Biochemist: The target is a Mycobacteriales protein with a transposase IS110-like N-terminal domain. The site mixes greasy side chains with arginines and glutamates, so how does a binder cover the nonpolar surface without stranding charges away from water? We begin with a 94-residue minibinder.

Target sequence: MAWTLGIDVAVRAEHQATLARDGATVWRGRKFWTRPADLERLWADLDLPDPAELTVVVEPTRNAWIVLAEWFRRHGARVAMVPQIR

Starting binder: SEYEERKLAEAKAAAQEFKDEYATYKATGNEYYLFYAANAGYDAVDYLVELGPDFREHIENMISLLKEFLPDALEDLKGFVRQQIERLENVLAQ

The predicted pose of the binder on its target:
């Protein structure tokens, strides 16, 4: 079972996340800040049995994504970057 | 200007959040607060870079805060923090 959390990283605004399982959207439009309460709540809401099954996908625009990437990696998830083609 | 005053207030709020998160790390040893501090520091830097060199005293103060933080920053974040210091130093050089 493969989980993907796609994060549209924002600068000085709320990020927006979409959760998919095996390529199918589970939910979308989850807004959050890079702040303790927001990230802890997001992580709890994912309720994953195994963090290693999660791949977090970020767009590497500016430096704001770096802190998010390291936060998720420390929780046991994999992090991948999407090429900046839009 | 009203724009500059609002932006400066946002920079000060982010800098205060940085200080609060770093203090929480020092009080608790919870390394996740180093991530939160680094993020607040980034926001403060971003506001100050946008404001520019006319705000020299605020920029110098933020550089000092980031340099104090740097030895405690997690190894994976040290490069990120150095980049933020460099951004502010570049503003002062122009």
């Amino acid at each position: 079972m493969a989980w993907t959390l796609g994060i549209d990283v924002a600068v000085r605004a709320e990020h927006q996340a979409t959760l998919a399982r095996d390529g199918a959207t589970v939910w979308r439009g989850r807004k959050f800040w890079t702040r303790p309460a927001d990230l802890e709540r997001l992580w709890a809401d994912l309720d994953l049995p195994d963090p290693a099954e999660l791949t977090v996908v970020v767009e590497p625009t500016r430096n704001a994504w770096i802190v998010l990437a390291e936060w998720f990696r420390r929780h046991g998830a994999r992090v991948a970057m999407v090429p900046q083609i839009r | 200007s009203e724009y500059e005053e609002r932006k400066l207030a946002e920079a000060k709020a982010a800098a205060q959040e940085f200080k609060d998160e770093y203090a929480t790390y020092k009080a608790t040893g919870n390394e996740y607060y180093l991530f939160y501090a680094a993020n607040a520091g980034y926001d403060a830097v971003d506001y100050l870079v946008e404001l520019g060199p006319d705000f020299r005293e605020h920029i110098e103060n933020m550089i000092s805060l980031l340099k104090e933080f740097l030895p405690d920053a997690l190894e994976d974040l040290k490069g990120f923090v150095r980049q933020q210091i460099e951004r502010l130093e570049n503003v002062l050089a122009q």

Structural biologist: Every structure and outcome here is computed, and none is measured. Each candidate is compared with the parent sequence, meaning the best design so far. The starting binder has no reliably predicted position on the target.

Biochemist: What does Y36R do in the binder's second helix?

Structural biologist: Predicted binding is weaker. An aromatic ring gives way to a flexible, positively charged side chain, but neither version docks convincingly, so contacts cannot explain the loss.

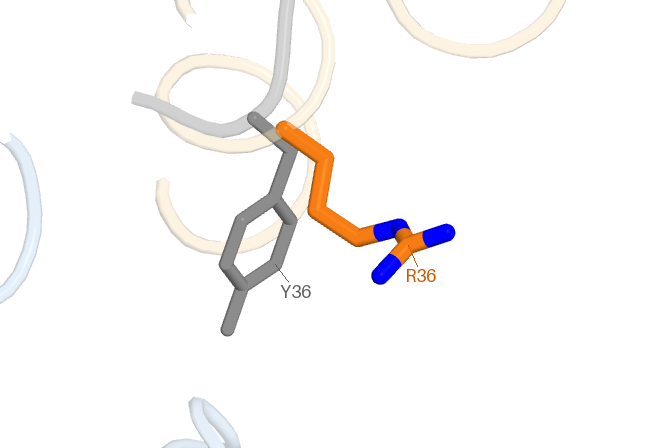
Y36R, with the old binder laid onto the new pose: old side chain gray, new one orange, and target residues, blue in other close-ups, too distant to draw. In every panel, a dashed line is a polar contact in that particular model; a bond that most other predictions lack is treated as absent in the text.

Biochemist: And D46L, further along that helix?

Structural biologist: Predicted binding is about the same. Leucine removes a negative charge and grazes target V11 and R12, without a clear benefit. The parent sequence keeps D46.

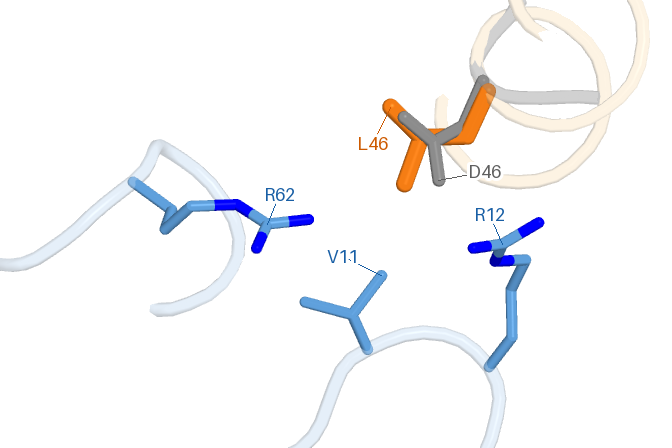
D46L with target V11, R12 and R62.

Biochemist: What about Y36F?

Structural biologist: It is a poorer predicted binder. Phenylalanine keeps the ring and lacks only the hydroxyl, which suggests that group matters, though neither model is certain enough to show a partner.

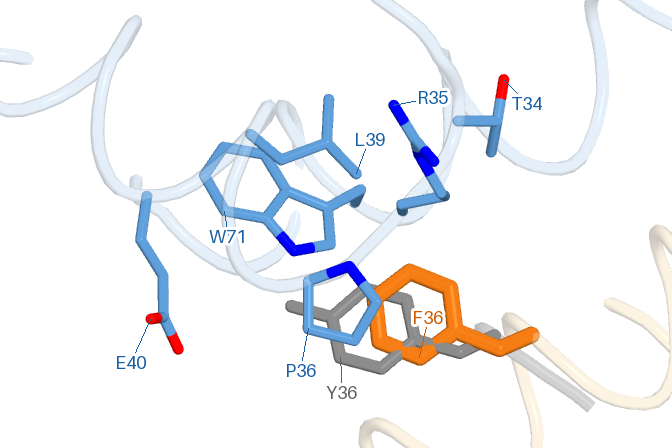
Y36F with target R35, P36, L39 and W71.

Biochemist: How does Y36L fare?

Structural biologist: Predicted binding weakens here too. Hydrophobic character alone apparently cannot replace the tyrosine, but the binder's placement remains unresolved. Y36 stays.

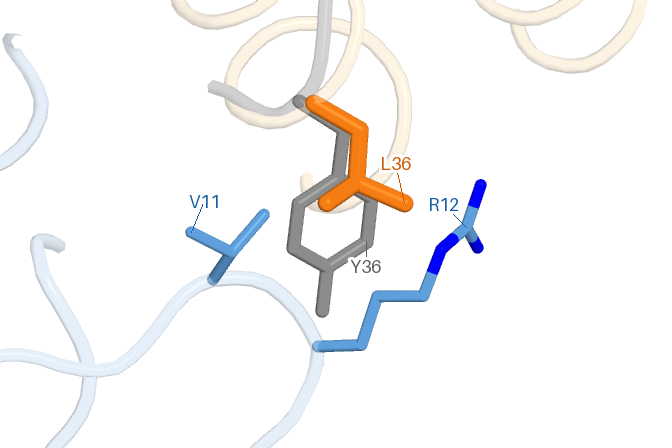
Y36L with target V11 and R12, the old binder laid onto the new pose.

Biochemist: What happens next door, with F35W?

Structural biologist: This candidate is a poorer predicted binder and is set aside. Tryptophan enlarges the aromatic side chain, but there is no dependable complex in which to judge its fit.

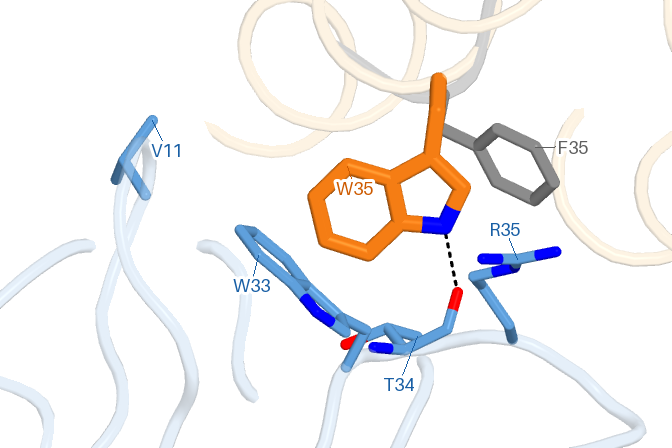
F35W with target V11, W33, T34 and R35, the old binder overlaid on the new pose.

Biochemist: And L77Y, in the fourth helix?

Structural biologist: Weaker predicted binding, so L77 remains. Tyrosine is larger and more polar than leucine, but with both placements uncertain, the cause is unclear.

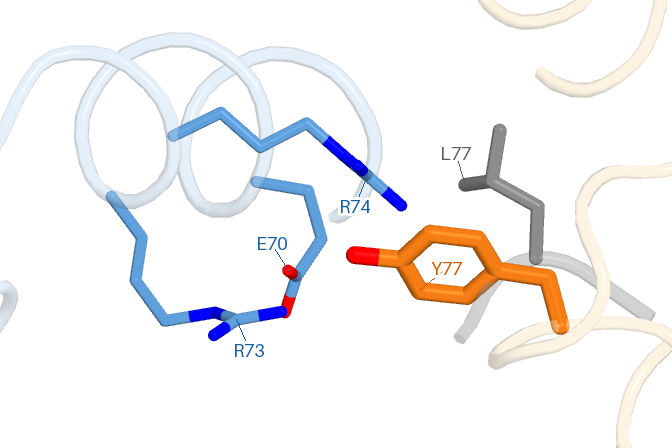
L77Y with target E70, R73 and R74.

Biochemist: What of its neighbour, D76A?

Structural biologist: Predicted binding hardly changes. Removing the carboxylate leaves the binder without a settled docking position, and the starting design is still the parent sequence.

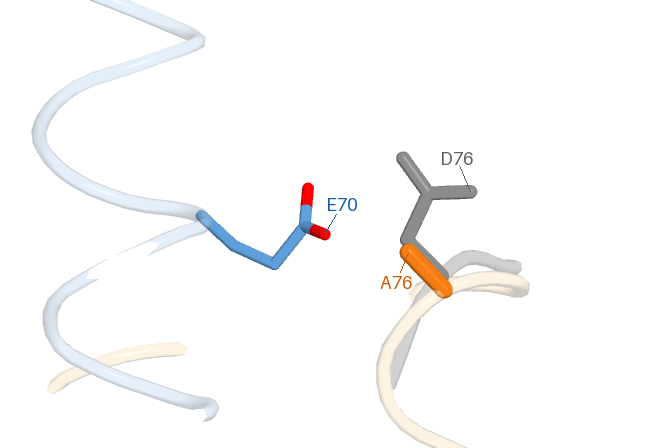
D76A with target E70.

Biochemist: Suppose E21Y in the first helix comes with F35I and E50D in the second.

Structural biologist: Predicted binding is far stronger, and a well-defined complex appears. Binder Y21 rests against target P36, a common pairing of aromatic ring and proline. Binder I35 fits its branched side chain against target V67, E70 and W71, while binder D50 forms a salt bridge with target R12. Each looks chemically suitable, but none can be credited separately. All three enter the parent sequence.

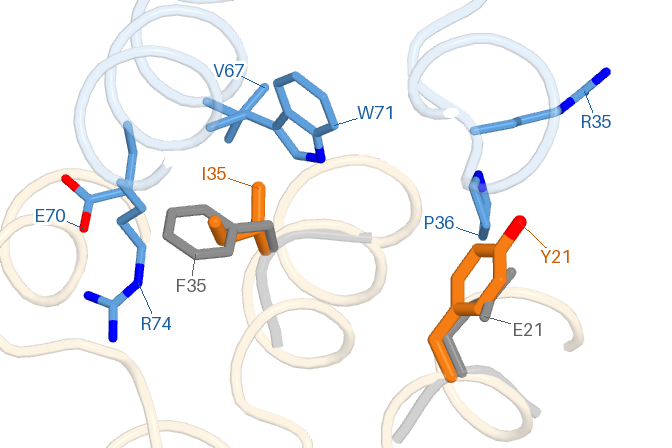
F35I and E21Y with target R35, P36, V67, E70, W71 and R74.

Biochemist: From there, what does A38M do in the second helix?

Structural biologist: It weakens predicted binding. The alanine only brushes target V67, whereas methionine presses against it, but binder L77 loses its packing on target I66 and V67. The longer side chain may push the fourth helix away. A38 is retained.

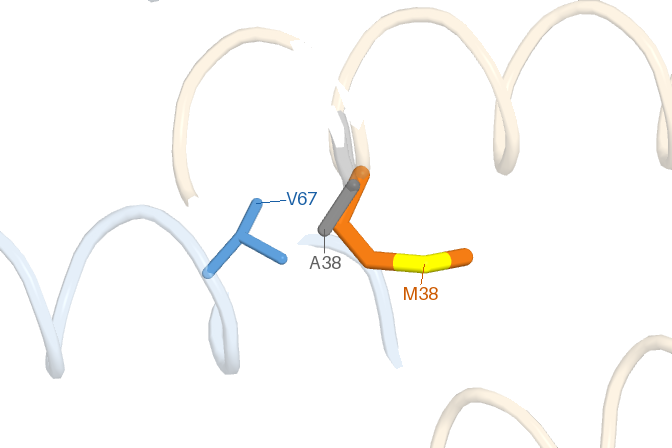
A38M with target V67.

Biochemist: And K7L, in the first helix?

Structural biologist: That gives a better predicted binder. The lysine holds a positive charge near target R12, while neutral leucine just skims it. Binder D46 also gains a backbone hydrogen bond with that arginine. Relief of repulsion is the likely explanation, since leucine adds little packing. K7L is carried forward.

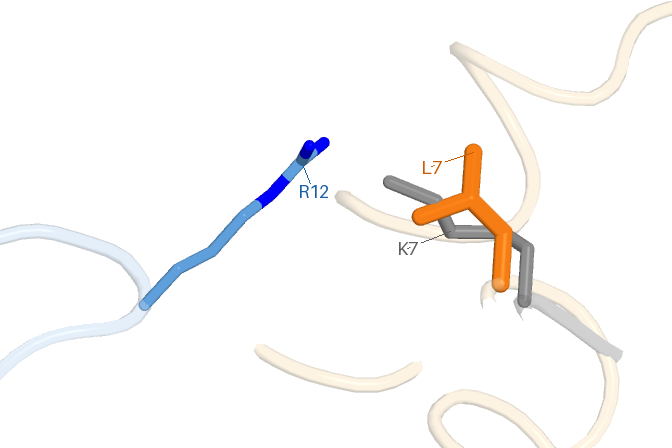
K7L with target R12.

Biochemist: How about Y32D, early in the second helix?

Structural biologist: Predicted binding is essentially unchanged. The tyrosine lies against target W71, R74 and H75, hydrogen bonding to H75 and the R74 backbone. Aspartate keeps only the H75 bond, and binder Y42 loses its packing on target V11. The contacts don't explain why this costs so little. Y32 stays.

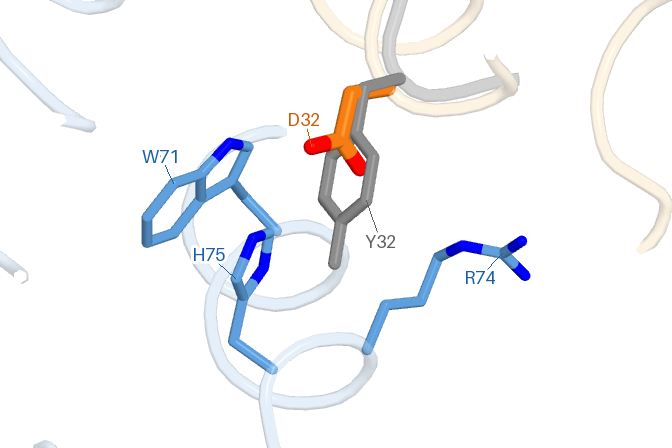
Y32D with target W71, R74 and H75.

Biochemist: What does Y36A do to this parent sequence?

Structural biologist: Predicted binding becomes far weaker. Binder Y36 packs against target P36 and W71 and hydrogen bonds to W71. Alanine has neither ring nor hydroxyl, and the candidate no longer docks reliably. The tyrosine looks like an anchor and is kept.

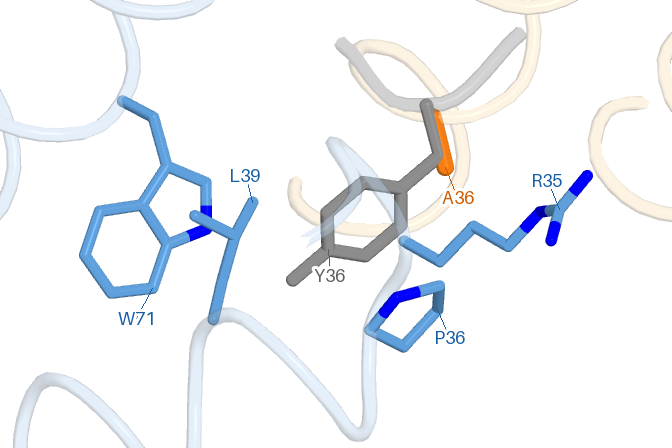
Y36A laid onto the earlier design's pose, with target R35, P36, L39 and W71.

Biochemist: Consider N30D in a loop, together with I35L and D50E.

Structural biologist: The combination is a poorer predicted binder and is dropped. Binder position 30 has no lasting target contact either way. Leucine meets the same target residues as isoleucine, and glutamate still pairs with target R12. Elsewhere, binder Y42 and L74 lose their packing on target V11 and E70 respectively, and binder D46 loses its backbone hydrogen bond. Altered branching or reach may shift the binder, but no single substitution can be blamed.

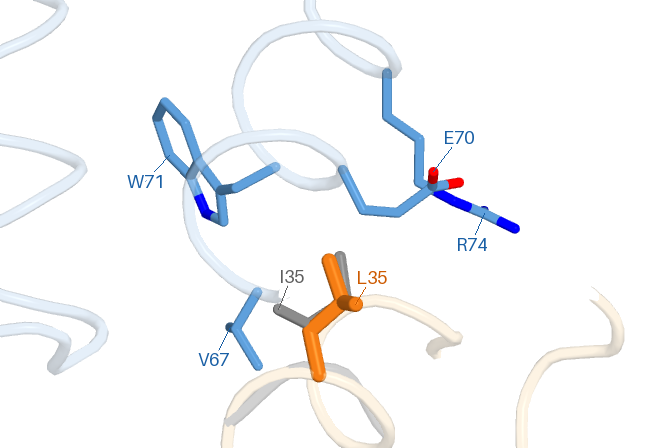
I35L with target V67, E70, W71 and R74.

Biochemist: What about I59T, in the third helix?

Structural biologist: Predicted binding holds level. Neither side chain steadily engages the target, which may explain the tolerance, although binder Y42 slips off target V11. The parent sequence stands.

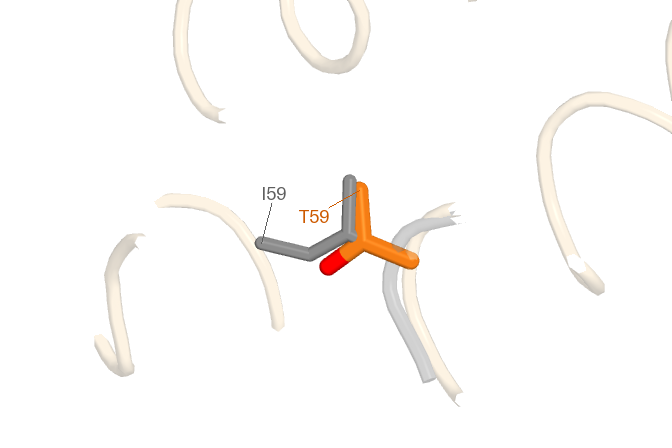
I59T, with no target residue near enough to draw.

Biochemist: And A38W, N39Y and Y47W, all in the second helix?

Structural biologist: They make a far poorer predicted binder. In the parent sequence, A38 sits just beside target V67, N39 packs on target T34 and V67 and hydrogen bonds to the T34 backbone, and Y47 lies against target R12. With all three enlarged, no trustworthy complex emerges. Crowding is plausible and would agree with A38M, though the effects cannot be separated. None is kept.

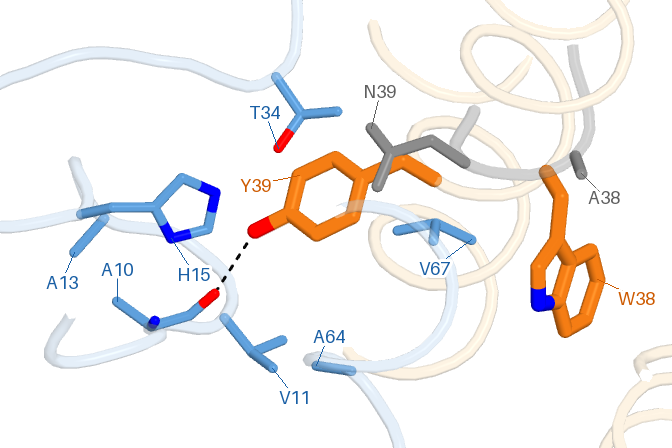
N39Y and A38W with target V11, T34, A64 and V67.

Biochemist: How do Y25F, N61H and D76A fare together?

Structural biologist: There is little difference in predicted binding. Binder positions 25 and 61, in the first and third helices, make no consistent target contact before or after. D76A removes a negative charge near target E70, leaving a faint touch. That apparent relief brings no net gain in this combination, so none is adopted.

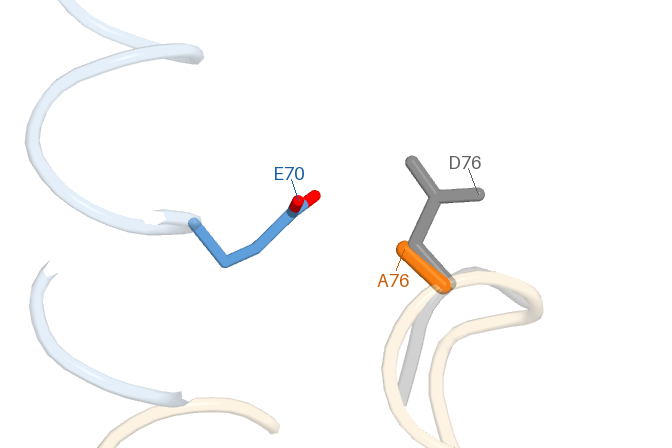
D76A with target E70.

Biochemist: What follows from L7M and E17M in the first helix, plus N39I?

Structural biologist: Far weaker predicted binding, so all are discarded. Methionine at binder position 7 grazes target R12 much as leucine does. E17M trades a salt bridge with target R35 for a glancing contact. N39I keeps the packing on target T34 and V67 but cannot make the hydrogen bond. Binder I35 gains target R74 and loses V67, while binder Y33 and Y42 lose target P36 and V11 respectively. Lost polar pairing and rearranged packing may both contribute.

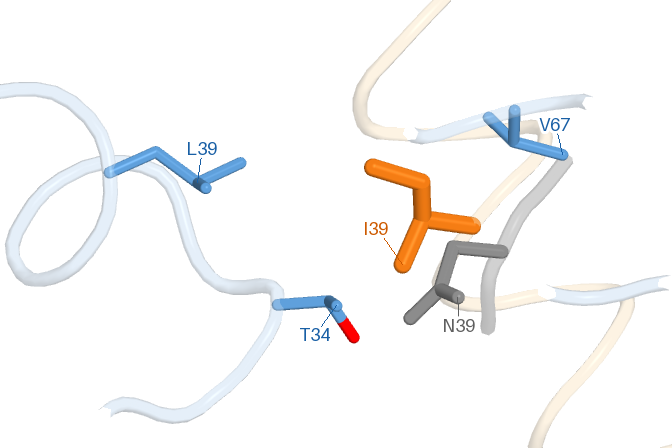
N39I with target T34, L39 and V67.

Biochemist: And D43V, in the second helix?

Structural biologist: Predicted binding is stronger, and V43 joins the parent sequence. The aspartate has no steady partner, whereas valine lightly touches target V11. Binder Y36 gains packing on target R35, and binder D46 on target V11. Removing a charge beside a nonpolar patch may let the helix settle more favorably. The gain comes even though binder N39 loses its hydrogen bond to target T34, and binder D46 its salt bridge with target R62.

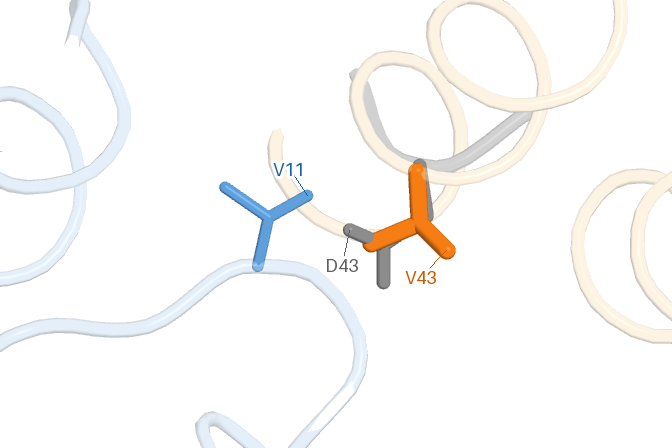
D43V with target V11.

Biochemist: What does Y32E do?

Structural biologist: It leaves predicted binding about where it is. Glutamate keeps the hydrogen bond to target H75, gives up the tyrosine's other contacts and approaches the like charge of target E40. Binder D46 regains its salt bridge with target R62, but since Y32D is also tolerated, the ring may simply be dispensable. The substitution is not taken up.

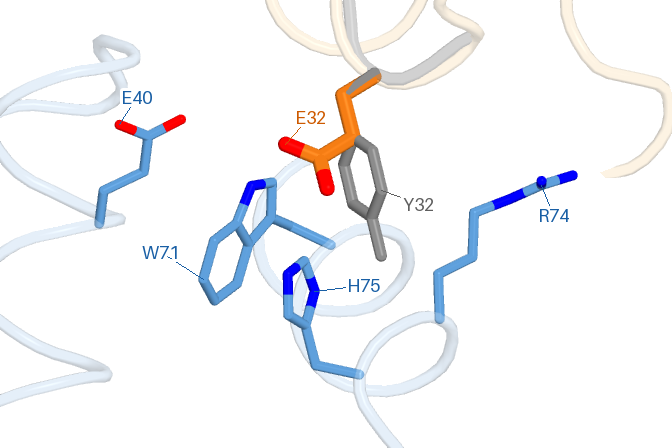
Y32E with target E40, W71, R74 and H75.

Biochemist: Which design comes out best overall?

Structural biologist: The one carrying K7L, E21Y, F35I, D43V and E50D. It is a far better predicted binder than the start, with a confidently modelled interface.

Its sequence: SEYEERLLAEAKAAAQEFKDYYATYKATGNEYYLIYAANAGYVAVDYLVDLGPDFREHIENMISLLKEFLPDALEDLKGFVRQQIERLENVLAQ

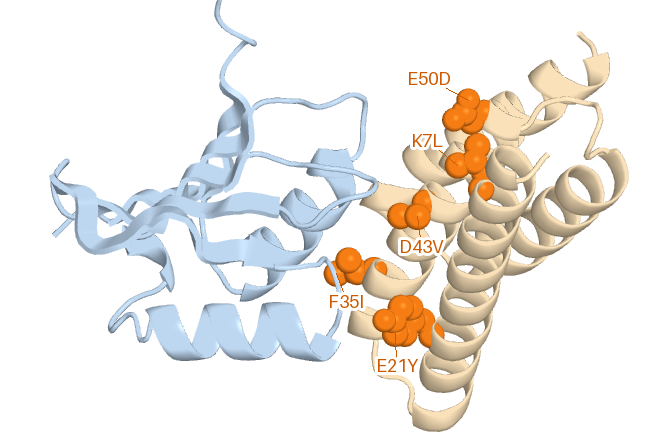
The whole final complex, target pale blue and binder pale orange, with side chains that differ from the start as orange spheres.

Biochemist: So what does this target want from a binder?

Structural biologist: The predictions favor an interface built on the second helix, with tyrosine at binder position 36 offering a ring to target P36 and W71 and a hydrogen bond to W71. Every replacement tried there weakens predicted binding. Around it, the best model has an aromatic Y21, a branched I35, a small A38 and a compact, polar N39, though Y21, I35 and N39 are judged only through combined substitutions. Binder L77 and F80 add nonpolar cover around target I66.

Toward the edges, the favored design pairs binder acids with target arginines: E17 with R35, E31 with R74, and D46 and D50 with R12. The predictions also prefer uncharged leucine at binder position 7, near target R12, and valine at 43, near target V11. Binder position 32 accepts either acid despite the tyrosine's extensive contacts.

They disfavor a positive charge beside target R12, extra bulk at binder position 38, tyrosine at 77 and, most consistently, losing the tyrosine at 36.